Side-chain replacements in a minibinder against a NusG-like protein

The target is a NusG-like N-terminal domain-containing protein from Eubacteriales.

Target sequence: MNQKYIEDCMEVRIPPRWYVMRTIKGKEQEAASLLDRRIDHTLWQSCRILKKQQLFRTQGSYLLSRKDMFPGYIFIYTEFSMELAEELKKSRKFPQLVGNQLDGLVPVEEADLYFLENVCGKNLGHDMGLSTVQVDGKGCVQSANGALKPYVGRIIRQRLRHRYVTAEVPLFNRCENVLFGIRMEGDPI

Starting binder sequence: GRRRGLGGLEAFPPELSERREIRRLQAEILALSERLYRAARSRAQRRIIRRMIRKYKRLFRLQNKKRYMSESFIRDIRRFLRLIIRKHRRVLA

Predicted starting complex, target first:
């Protein structure tokens, strides 16, 4: 056997993947900060709290806001999932994490990652932007640009005055109700 | 939503059949690794294969100690173990 061929076959590594962990809702940043301070950075590469843009209507105008895309969840990129899980279990001083979730790093599957990368970018580093919608004469969303575009046929709720829609998105082996921030083409933003 | 959102996040103890399959795959990897060690033609090759075996044993101990796993995590472990087996069999063929 050629030594180079053996070396190539023998250097099988677990490729890094995105994993998701559950937190107490509203404690995502605190959990991420504790991970950063207390867990050896050789065990993880990135930690993200996924955000989306949404318009908030007040007194006849709209203010741009950032909302959690998945409240109660943080995303971690690592090749050392087993080692990380063991360290998180030992570090039961993470009051922001739900107890049984310290054992439950959940890999993000390829189909789910496809959605997340399309809306948050390759490193999950960008907010999901506002989708621009086109509305017909009956007030129904006819088409959209941006993140909502593939899901216009799956809209289950539209609140145009509040500048959002909810659509069903196949995620995590289920059909998830995802709230999309929207804008109209006439909006000053 | 009417669901919890990320439906594969709950972790449970693996079923006995799942634990047995993981251990079977782990044992197959170690057996194939031993065959590679015996087929090695140099001390350098043997050293590389021994390092690989130690790495697998450490990983398998962690996998076997983990009491709670989501269904997705179990699937991920089995996929990875099968990938290693396929690569080892190709080298030995």
């Amino acid at each position: 056997m050629n030594q180079k061929y053996i070396e190539d076959c023998m250097e099988v590594r677990i490729p890094p993947r995105w994993y998701v962990m559950r937190t107490i809702k509203g404690k995502e940043q605190e959990a991420a900060s504790l991970l950063d301070r207390r867990i050896d950075h050789t065990l993880w590469q990135s930690c993200r709290i996924l955000k989306k843009q949404q318009l908030f209507r007040t007194q006849g105008s709209y203010l741009l806001s950032r909302k959690d895309m998945f409240p109660g969840y943080i995303f971690i990129y690592t090749e050392f999932s087993m080692e990380l899980a063991e360290e998180l279990k030992k570090s039961r001083k993470f009051p922001q994490l739900v107890g049984n979730q310290l054992d439950g790093l959940v890999p993000v599957e390829e189909a789910d990652l496809y959605f997340l990368e399309n809306v948050c970018g390759k490193n999950l580093g960008h907010d999901m932007g506002l989708s621009t919608v086109q509305v017909d004469g009956k007030g129904c969303v006819q088409s959209a640009n941006g993140a909502l575009k593939p899901y216009v046929g799956r809209i289950i709720r539209q609140r145009l005055r509040h500048r959002y829609v909810t659509a069903e998105v196949p995620l995590f082996n289920r059909c998830e109700n995802v709230l999309f921030g929207i804008r109209m083409e006439g909006d000053p933003i | 939503g009417r669901r919890r959102g990320l439906g594969g996040l709950e972790a449970f103890p693996p079923e006995l059949s799942e634990r047995r399959e993981i251990r079977r795959l782990q044992a197959e990897i170690l057996a194939l690794s031993e065959r590679l060690y015996r087929a090695a033609r140099s001390r350098a090759q043997r050293r590389i294969i021994r390092r690989m075996i130690r790495k697998y044993k450490r990983l398998f101990r962690l996998q076997n100690k983990k009491r709670y796993m989501s269904e997705s995590f179990i699937r991920d472990i089995r996929r990875f173990l099968r990938l290693i087996i396929r690569k080892h069999r190709r080298v030995l063929a």

Every structure and every change in binding described here is a computed prediction, with no measurement behind it.

1. Problem: What happens when the starting binder receives both L6P, in its N-terminal loop, and F73E, in helix 3? Solution: Predicted binding is much stronger, and both replacements are carried forward. L6 lies against target Y73 and F172, whereas P6 meets target R22 and V106. Binder E73 keeps the phenylalanine's contact with target P107 but gives up M82. Binder S70, S72 and the G7 backbone gain hydrogen bonds to target E109, R17 and Y73 respectively, while binder R75 loses its salt bridge to E109. Proline may stiffen the loop and glutamate may suit these polar surroundings, but neither can be credited alone.

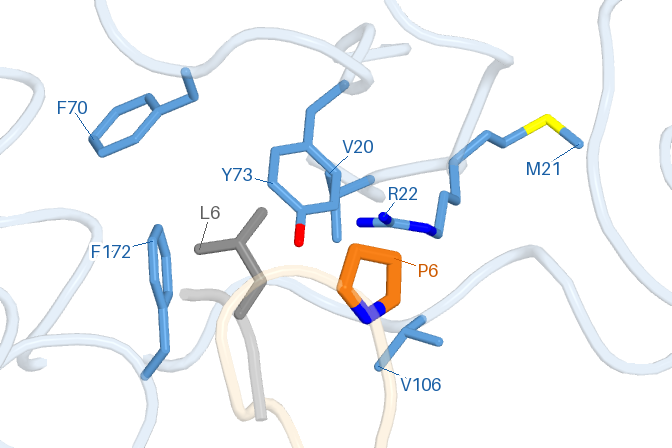
L6P, with the old side chain in gray, the new one in orange, and target residues including R22, Y73, V106 and F172 in blue. Dashes in these pictures mark polar contacts in a single prediction; the description keeps to bonds found in a majority of the models.

2. Problem: How does the binder respond to two new isoleucines, A39I in helix 1 and Q63I in helix 2? Solution: The pair is predicted to be neutral and is not kept. Position 39 only grazes target M1 with either side chain. I63 rests more fully on target M82 than the glutamine does, yet the added nonpolar contact brings no evident benefit.

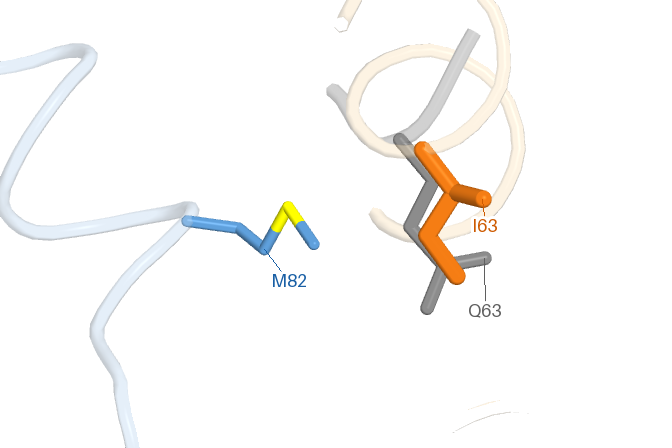
Q63I beside target M82.

3. Problem: What follows if I49G removes a side chain from helix 2? Solution: The variant scores far below the best design so far, so I49 stays. The isoleucine sits against target I6, and with glycine the binder cannot be placed reliably. Losing a hydrophobic contact and loosening the helix are both plausible causes.

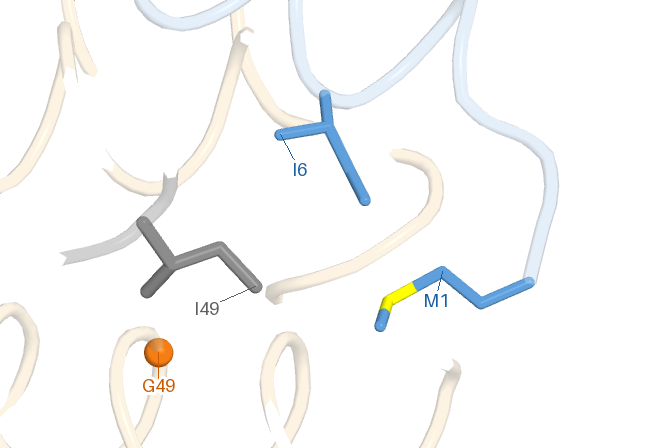
I49G laid onto the earlier design's pose, with target M1 and I6.

4. Problem: Does it matter if I77N puts a polar amide into helix 3? Solution: The replacement is predicted to be strongly deleterious and is dropped. I77 only brushes target M82, and the variant has no dependable modelled arrangement, so direct contacts explain little. Perhaps the isoleucine supports the binder's own fold, which asparagine, polar and less suited to helices, would do poorly.

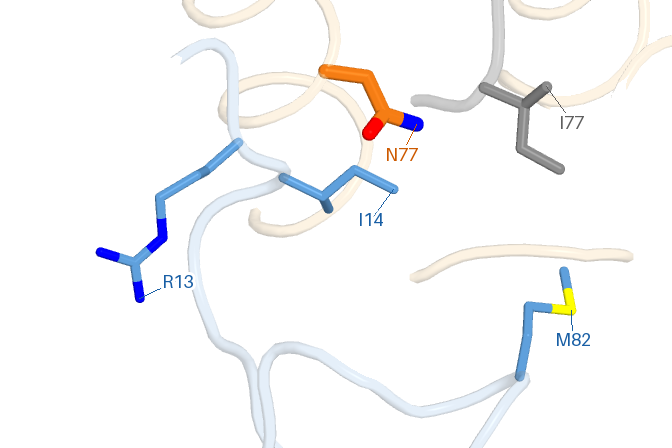
I77N laid onto the earlier design's pose, with target R13, I14 and M82.

5. Problem: S72Y, in helix 3, keeps a hydroxyl but mounts it on an aromatic ring. What is the effect? Solution: Predicted binding is far weaker, and serine remains. S72 forms hydrogen bonds with target R17 and E109, while the tyrosine variant yields no trustworthy complex. The ring is probably too large for this polar spot.

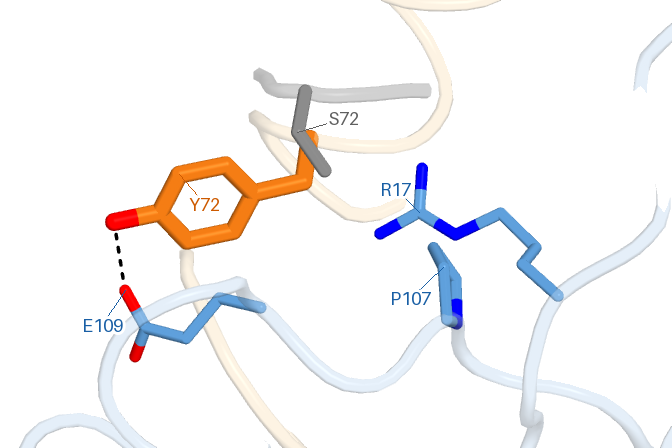
S72Y with target R17, P107 and E109.

6. Problem: What comes of trimming one carbon from helix 3 with I84V? Solution: This variant scores above the best design so far and takes its place. Both side chains lie against target V12, and elsewhere binder R58 gains a salt bridge to target E86. Valine may let the helices settle differently while preserving the hydrophobic contact, though the local contacts show no clear cause.

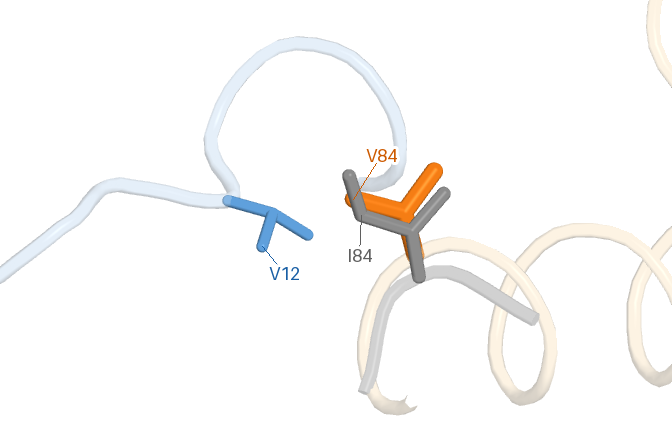
I84V next to target V12.

7. Problem: How does an aromatic ring fare in helix 2, introduced by L62F? Solution: It scores far below the best design so far and is discarded. Leucine and phenylalanine both contact target M82 and E86, and binder P6 even gains a contact with target D103. The contacts do not account for the drop, although the broad, rigid ring may fit less well than leucine.

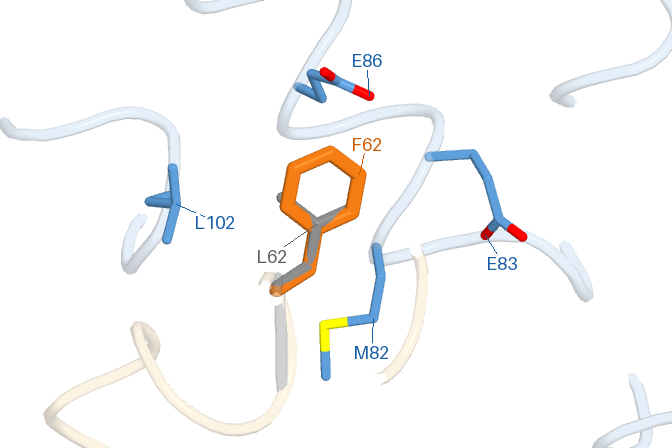
L62F among target M82, E83, E86 and L102.

8. Problem: Suppose M52G places a glycine in helix 2. Which way does the prediction go? Solution: The replacement is predicted to be beneficial and is carried forward. M52 presses on target M10, which G52 hardly reaches. Binder I49 now meets M10 instead, binder A39 meets target M1, and binder I48 shifts from target I6 to E7. Binder L59 loses its contact with target M82, and binder R61 its salt bridge to target E86. Removing the methionine may make room for neighbouring side chains to sit better on the target's N-terminal helix.

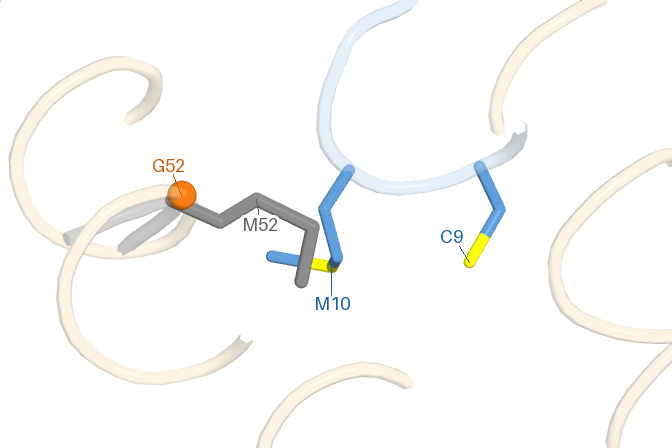
M52G with target C9 and M10.

9. Problem: What do G7N in the N-terminal loop and Q63Y in helix 2 do together? Solution: Predicted binding is essentially unchanged, and neither is adopted. G7 skims several target residues, including R22, whereas N7 rests on R22 and makes a backbone hydrogen bond to it. Y63 contacts target M82, as Q63 does at this stage. Binder L59 and K66 also reach M82, so contacts can accumulate without a net gain.

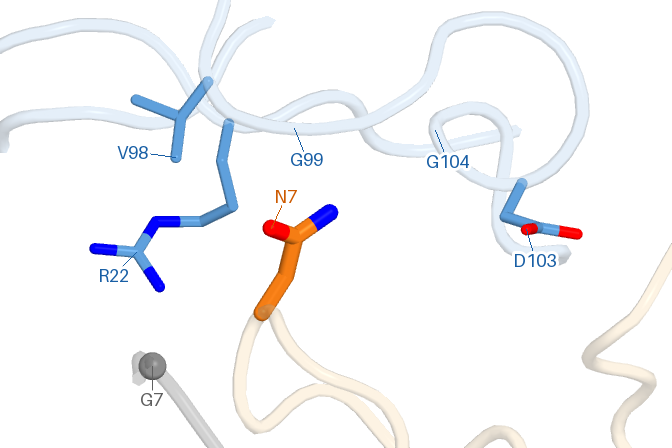
G7N with the old binder laid onto the new pose, showing target R22, V98, G99, D103 and G104.

10. Problem: What if E10Q removes a negative charge from the same loop? Solution: The variant scores level with the best design so far, and E10 stays. Glutamate both lies against target N173 and hydrogen-bonds to it, while glutamine keeps only the packing. Binder K65 also comes near the like charge of target K89. The hydrogen bond appears to contribute little.

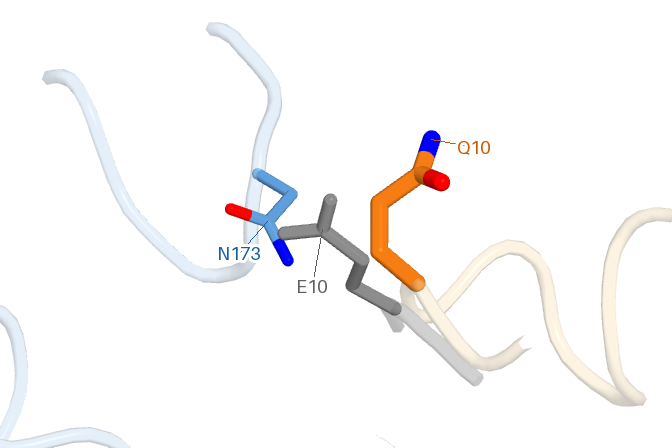
E10Q beside target N173.

11. Problem: Does G7S, made alone, alter the picture in that loop? Solution: It is predicted to be neutral, so glycine is retained. Serine makes only glancing contact with target Y73 and R174, both of which glycine also skims. Together with round 9, this suggests that position 7 does not depend on glycine's flexibility.

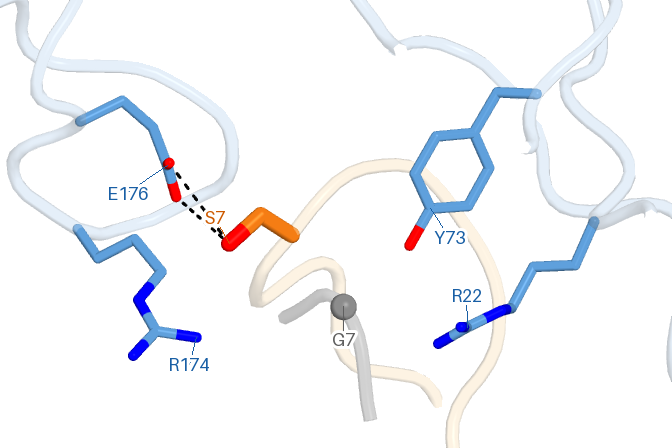
G7S with target R22, Y73, R174 and E176.

12. Problem: What results from combining R41V, in the loop after helix 1, with S72T in helix 3? Solution: Predicted binding holds about steady, and the pair is set aside. Neither residue at position 41 has a lasting target contact. T72 keeps the hydrogen bond to target E109 and leans on P107 and E109, but lacks serine's bond to target R17. Binder S70 loses its own bond to E109. Compared with round 5, small size seems to matter more at position 72 than the exact hydrogen bonds.

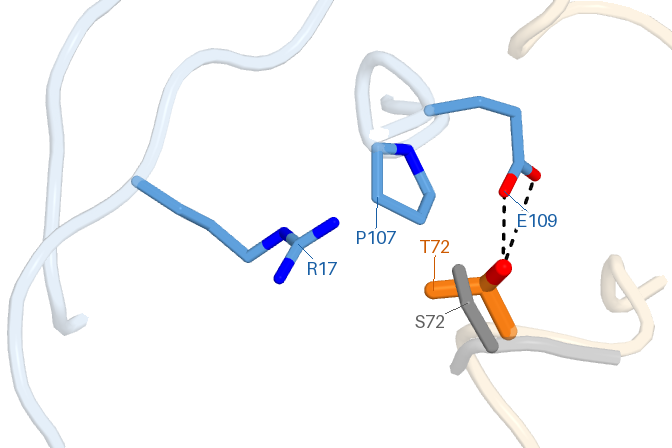
S72T with target R17, P107 and E109.

13. Problem: How much changes when R58N takes a positive charge off helix 2? Solution: The variant scores about the same and is not kept. Despite the salt bridge seen in round 6, R58 has no persistent target contact in the best design so far, and neither does N58. Binder R61 gains a salt bridge to target E86, with no apparent net benefit.

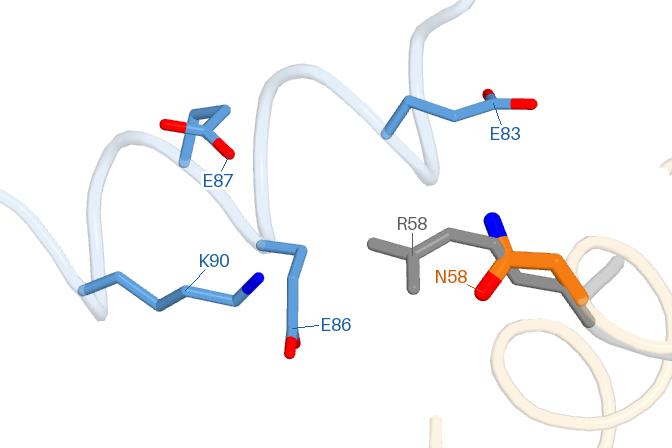
R58N with target E83, E86, E87 and K90.

14. Problem: Q45E turns an amide in helix 2 into an acid. What does that do? Solution: The predicted effect is neutral, and Q45 remains. Glutamine hydrogen-bonds to the backbone of target M1 and rests on target I6. Glutamate, which lacks the amide donor, keeps only the I6 contact, so the hydrogen bond looks dispensable.

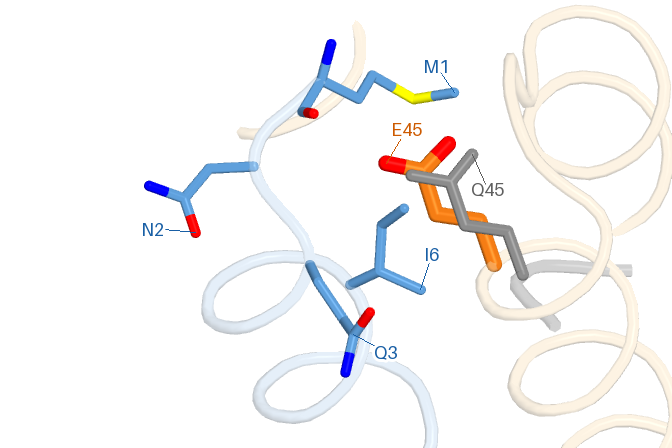
Q45E with target M1, N2, Q3 and I6.

15. Problem: What happens when L62R brings a long, positive side chain into helix 2? Solution: Predicted binding is much weaker, and leucine stays. L62 lies against target M82, E83 and E86. R62 keeps the first two contacts and forms a salt bridge with E83, but no longer rests on E86. Since phenylalanine also fares badly, this site probably favors leucine's compact aliphatic shape, for which a charge pair does not compensate.

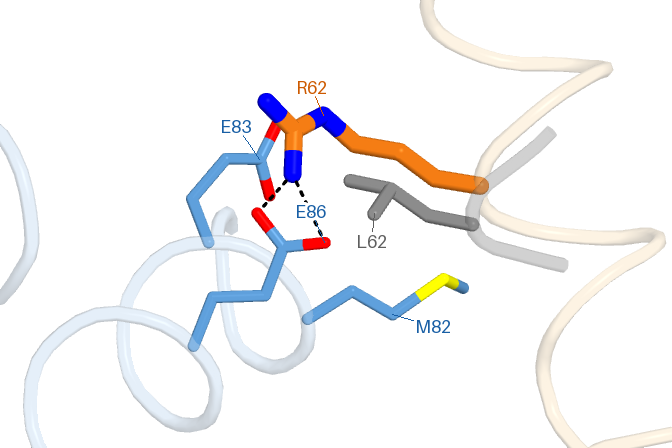
L62R with target M82, E83 and E86.

The best design overall comes from round 8. It carries L6P, M52G, F73E and I84V, scores far above the start, and has a confidently predicted interface.

Final binder sequence: GRRRGPGGLEAFPPELSERREIRRLQAEILALSERLYRAARSRAQRRIIRRGIRKYKRLFRLQNKKRYMSESEIRDIRRFLRLVIRKHRRVLA

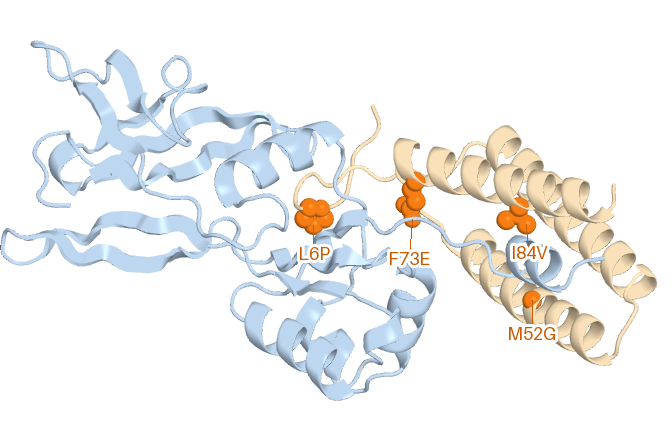
The whole final complex, with the target in pale blue, the binder in pale orange and the side chains that differ from the start as orange spheres.

What, then, does this target want from a binder? The predictions favor well-fitted nonpolar side chains on helix 2: I49 against target I6 and M10, and L62 against target M82, E83 and E86, with glycine preferred to methionine at position 52. On helix 3 they favor V84 against target V12, isoleucine at position 77, and a small hydroxyl residue at position 72 beside target E109. Binder P6 and E73 are favored as a pair.

Other modelled contacts are untested by replacement. Binder L9 lies on target V20, V106 and F172, binder F80 covers target V12 to I14, and binder Y56 hydrogen-bonds to the target backbone at C9 and V12. Binder D76 and K87 form salt bridges with target R17 and D8 respectively.

Binder positions 7, 10, 39, 41, 45, 58 and 63 tolerate the replacements tried, some only in pairs. The predictions argue against glycine at 49, phenylalanine or arginine at 62, tyrosine at 72 and asparagine at 77.